A binder for this site on a HEAT repeat protein from Desulfobacter faces a mixed chemical surface. Tryptophan and tyrosine rings lie among charged side chains, so covering the rings risks stripping water from polar groups that then need new partners.

Target sequence: MKDHIFGNLIDWGSTLDTLHLLRDSATLDDHQEELIRLLRYDKNWRLREAAVEAAVTLRKPSIEMVNQIVQLIKRDDLYYNIRIMATEVLSTLLPVIMENKELNKNLVRVFINEANHEVSALLSSPVPPIFHDVLDITYEQIQKFAATV

Starting minibinder, 92 residues: MTEEELLEYFSYSSDESSLSSLKEDLKELKEENGGEEIKSIEIDKPEKEPISISPDKYQVPLEIKVQLKNGKIAYIFPNIVVDKEKLKELLQ

All structures here are computed, and the outcomes reflect predicted interface quality, not measured affinity. Each step alters the template, meaning the best design so far.

## Step 1: Lys48Arg

The binder's loop residue Lys48 lies against target Trp45 and forms a salt bridge with target Glu49. Arginine ranks higher and enters the template. It keeps both interactions and adds packing against that glutamate, so its broad guanidinium group may gain enough to offset the nearby positive charge of target Arg46.

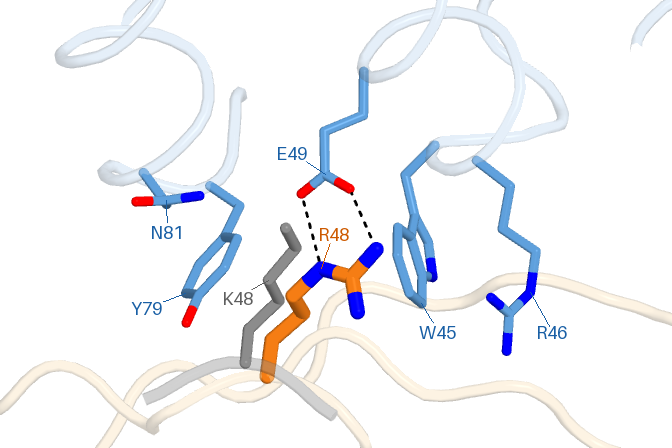
Lys48Arg, with the old side chain gray, the new one orange, and target Trp45, Arg46 and Glu49 blue. Only one of the repeated predictions is pictured each time, with dashes for its possible hydrogen bonds; only those that persist from model to model count as bonds in the text.

## Step 2: Gln59Ile

Gln59, on the binder's third strand, touches target Tyr79 and hydrogen bonds to the backbone of target Tyr80. The change scores far below the template. No reliable pose emerges, but isoleucine's inability to make that bond is a plausible cause.

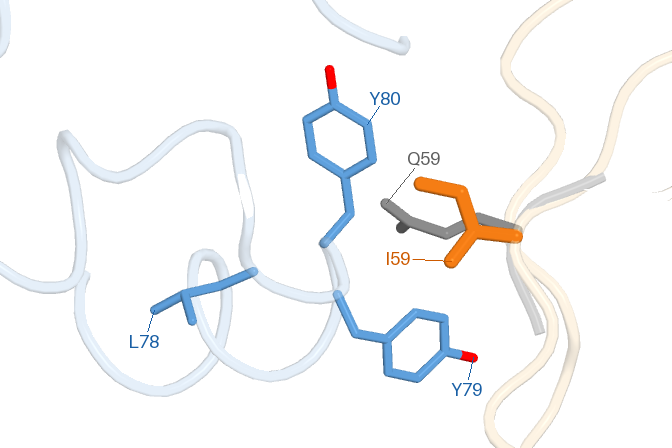
Gln59Ile laid onto the earlier pose, beside target Leu78, Tyr79 and Tyr80.

## Step 3: Phe77Val

From a binder loop, Phe77 contacts target Trp12, Asn44, Trp45 and Arg46. The calculation disfavors valine. It reaches the same residues, but the binder shifts, trading contacts elsewhere and losing the salt bridge from its Glu32 to target Lys43. The smaller side chain probably fills this space less well.

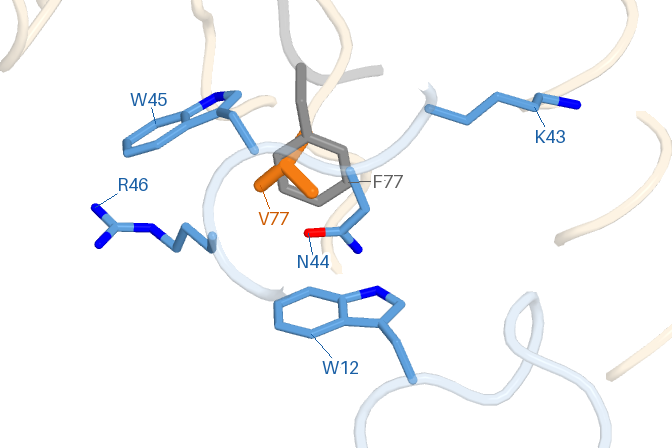
Phe77Val among target Trp12, Asn44, Trp45 and Arg46.

## Step 4: Glu32Lys

Glu32, in the binder's second helix, pairs with target Lys43. Reversing its charge ranks lower. The new lysine only grazes target Tyr41 and Lys43, and the missing salt bridge likely accounts for the drop.

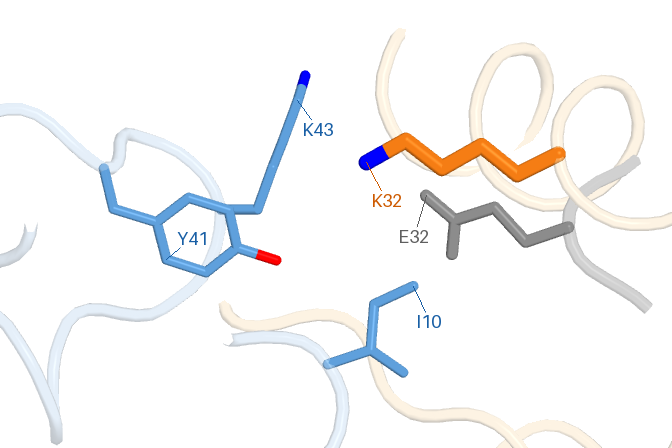
Glu32Lys near target Ile10, Tyr41 and Lys43.

## Step 5: Glu63Gln

On the binder's third strand, Glu63 forms a salt bridge with target Arg46. Glutamine is favored and is carried forward. It hydrogen bonds to the same arginine, while binder Glu32 gains contact with target Ile10. A neutral amide may cost less to remove from water than a carboxylate.

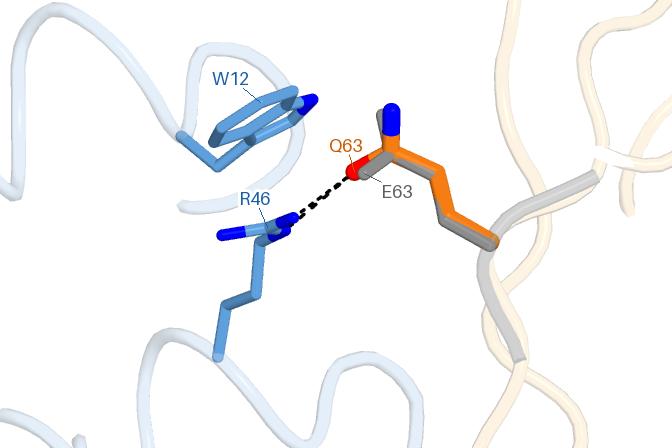
Glu63Gln beside target Trp12 and Arg46.

## Step 6: Glu28Leu + Arg48Asp + Ile51Val + Tyr75Arg

Binder Glu28 and Arg48 pair with target Lys43 and Glu49, respectively. Binder Ile51 meets target Tyr80, Asn81 and Pro128, and binder Tyr75 rests on target Trp12. Together the changes rank far lower, and the complex cannot be modelled with confidence. Both salt bridges are presumably lost, and aspartate could repel target Glu49, but no single change can be blamed.

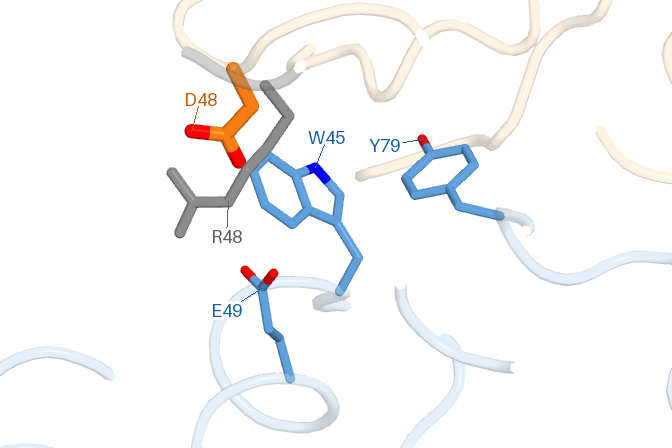
Arg48Asp with target Trp45, Glu49 and Tyr79.

## Step 7: Arg48His + Ser52Arg + Leu62Met + Asn79Tyr

In the template, Arg48 pairs with target Glu49, Ser52 brushes target Pro128, the Leu62 backbone hydrogen bonds to target Trp45, and Asn79 touches target Tyr79. This set scores far below the template.

Histidine replaces the salt bridge with a hydrogen bond, the new arginine finds no lasting partner, methionine keeps the backbone bond, and tyrosine contacts target Trp45, Leu78 and Tyr79. The lost charge pair may matter, though the effects cannot be separated.

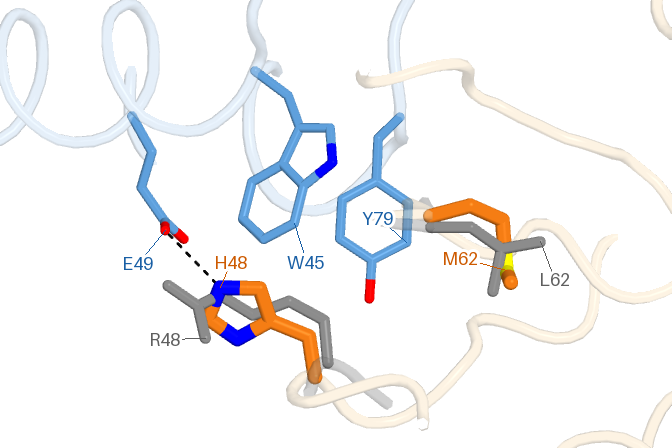
Arg48His + Leu62Met near target Trp45, Glu49 and Tyr79.

## Step 8: Ile51Tyr

Ile51, on the binder's second strand, sits against target Tyr80, Asn81 and Pro128. Tyrosine is disfavored. It reaches target Ile130 but gives up Asn81, suggesting that a compact branched side chain fits here better than a long ring.

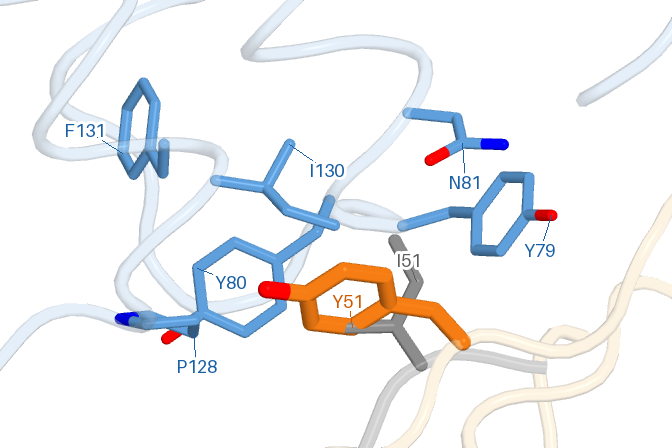
Ile51Tyr among target Tyr80, Asn81, Pro128 and Ile130.

## Step 9: Gln59Phe

An aromatic ring replaces the binder amide that touches target Tyr79 and bonds to the Tyr80 backbone. The design ranks far lower. Phenylalanine lies against target Asp77 in a shifted pose, and binder Ile51 and Ile53 lose target Asn81 and Tyr80, respectively. The glutamine's hydrogen bond may help hold these strands in position.

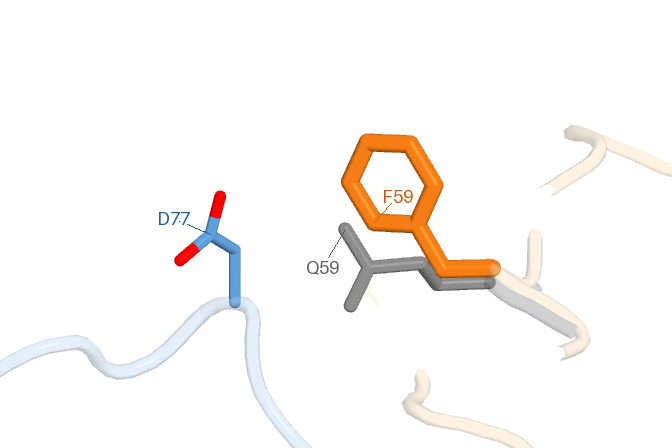
Gln59Phe near target Asp77, with the old binder laid onto the new pose.

## Step 10: Asn79Ile

The binder's Asn79, on its fifth strand, contacts target Tyr79. With isoleucine, the design scores above the template and replaces it. Contact now extends to target Trp45 and Leu78, a largely nonpolar patch that probably suits a hydrocarbon better than an amide.

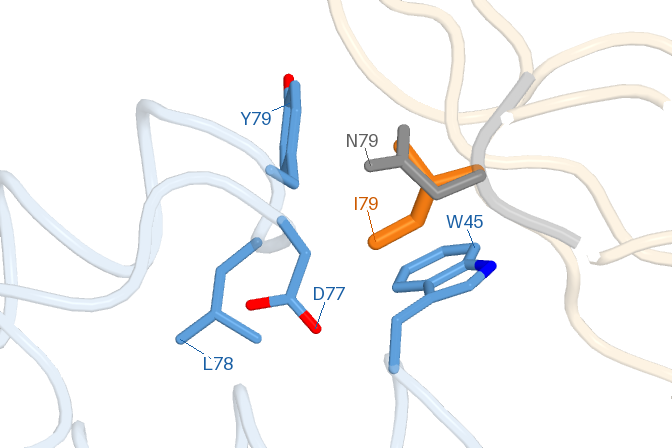
Asn79Ile against target Trp45, Leu78 and Tyr79.

## Step 11: Asp44Asn + Glu49Ile + Ile53Leu + Asp83Ser

The binder's loop residues Asp44 and Asp83 make no persistent target contact. Its Glu49 hydrogen bonds through the backbone to target Tyr79, and its Ile53 touches target Tyr80. The calculation favors the combination, and all four changes are kept.

The backbone of binder Ile49 now bonds to target Asn81, Leu53 retains target Tyr80, and Ile51 gains packing against target Pro128. Adjusted packing or reduced negative charge could contribute, but no change is tested alone.

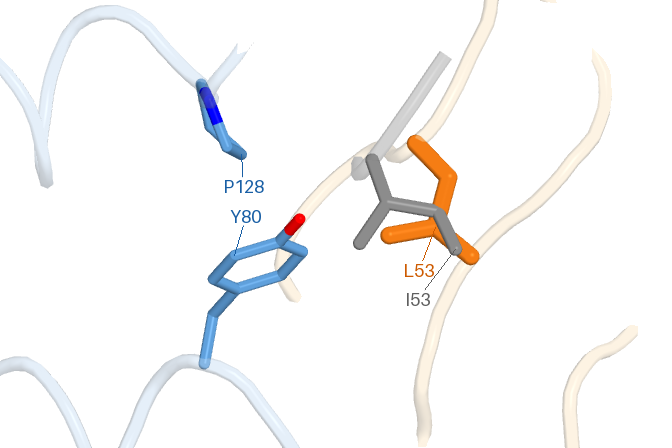
Ile53Leu beside target Tyr80 and Pro128.

## Step 12: Gln59Met

Binder Gln59 still touches target Tyr79 and bonds to the Tyr80 backbone. Methionine, similar in length and also unbranched, ranks far lower. It settles against target Asp77 and Leu78 as the pose moves, and binder Glu32 loses its salt bridge. Shape alone apparently cannot replace the amide.

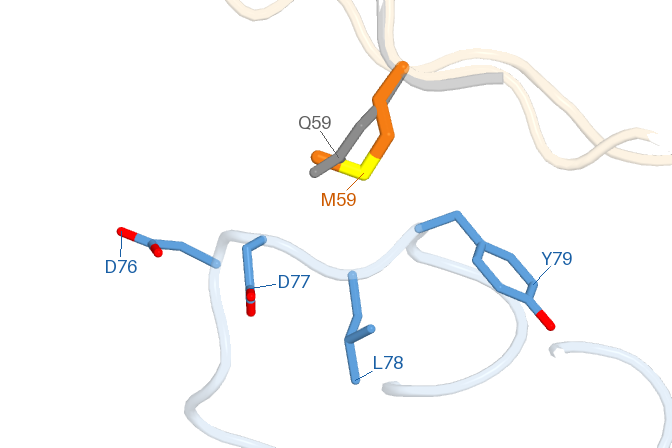
Gln59Met near target Asp77, Leu78 and Tyr79, with the old binder laid onto the new pose.

## Step 13: Phe77Trp

This change enlarges the binder ring that meets target Trp12, Asn44, Trp45 and Arg46. It scores below the template. Tryptophan has the same neighbors, so the contacts do not explain the result. Since valine also ranks lower, the space may be matched to phenylalanine.

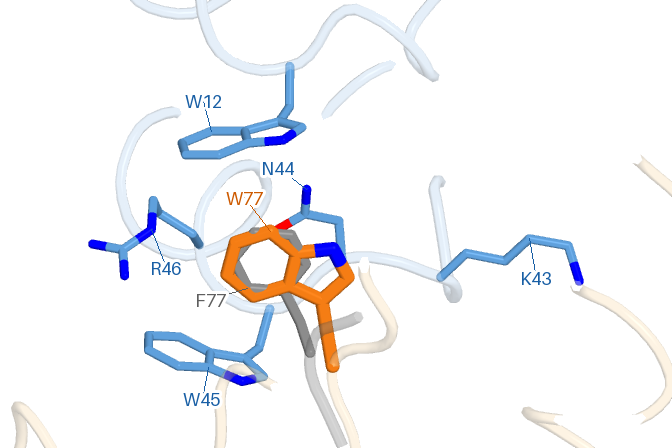
Phe77Trp among target Trp12, Asn44, Trp45 and Arg46.

## Step 14: Glu32Phe + Glu47Asp + Gln59Asp + Pro61Ile

Binder Glu32 and Glu47 form salt bridges with target Lys43 and Arg46, respectively. Binder Gln59 bonds to the target's Tyr80 backbone, and binder Pro61 lies against target Trp45 and Tyr79. The combination is strongly disfavored and yields no dependable pose. Earlier steps make the loss of Gln59 a suspect, though any of the changes could contribute.

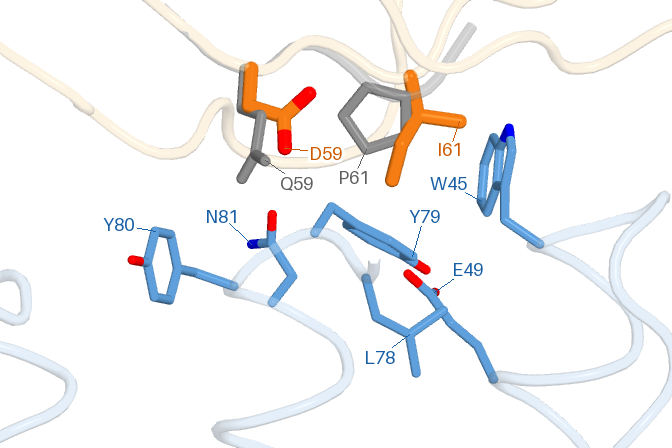
Gln59Asp + Pro61Ile laid onto the earlier pose, with target Trp45, Tyr79 and Tyr80.

## Step 15: Leu62Lys

Leu62, on the binder's third strand, hydrogen bonds through its backbone to target Trp45. Lysine ranks lower. That bond survives, but binder Ile49 loses its bond to target Asn81, and binder Ile51 exchanges target Asn81 and Pro128 for Tyr79. The cost may therefore be indirect, despite some new contacts elsewhere.

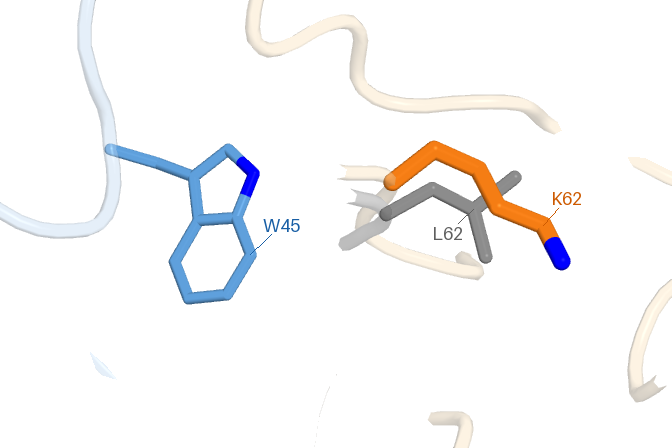
Leu62Lys beside target Trp45.

## The resulting design

The best design is the template from step 11, which ranks far above the start. It carries Asp44Asn + Lys48Arg + Glu49Ile + Ile53Leu + Glu63Gln + Asn79Ile + Asp83Ser.

Final sequence: MTEEELLEYFSYSSDESSLSSLKEDLKELKEENGGEEIKSIEINKPERIPISLSPDKYQVPLQIKVQLKNGKIAYIFPIIVVSKEKLKELLQ

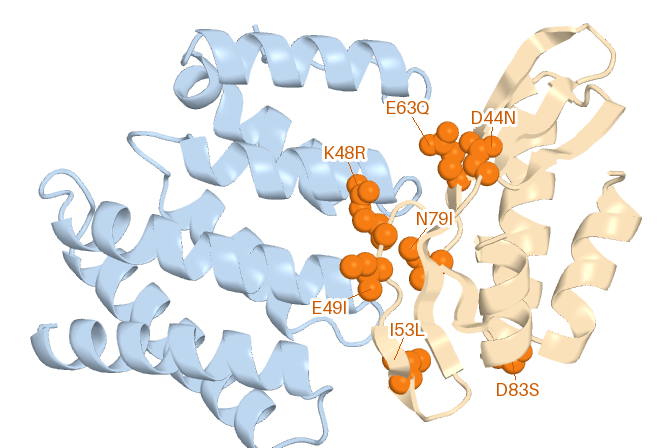
The final complex, with the target pale blue, the binder pale orange, and side chains that differ from the start as orange spheres.

## What this target wants

The predictions favor closely fitted nonpolar side chains over the target's rings. On the binder, that means phenylalanine at 77 against target Trp12 and Trp45, isoleucine at 79 against target Trp45 and Tyr79, and isoleucine at 51 against target Tyr80 and Pro128. Binder Leu53, Pro61 and Tyr75 extend this cover, though none is tested alone.

Among the binder's polar positions, the clearest preference is glutamine at 59, bonded to the target's Tyr80 backbone. The calculation also favors arginine at 48 for target Glu49, glutamate at 32 for target Lys43, and neutral glutamine at 63 for target Arg46, which keeps a salt bridge with binder Glu47.

The predictions argue against hydrophobic replacements at binder position 59, a smaller or larger side chain at 77, tyrosine at 51, and lysine at 32 or 62.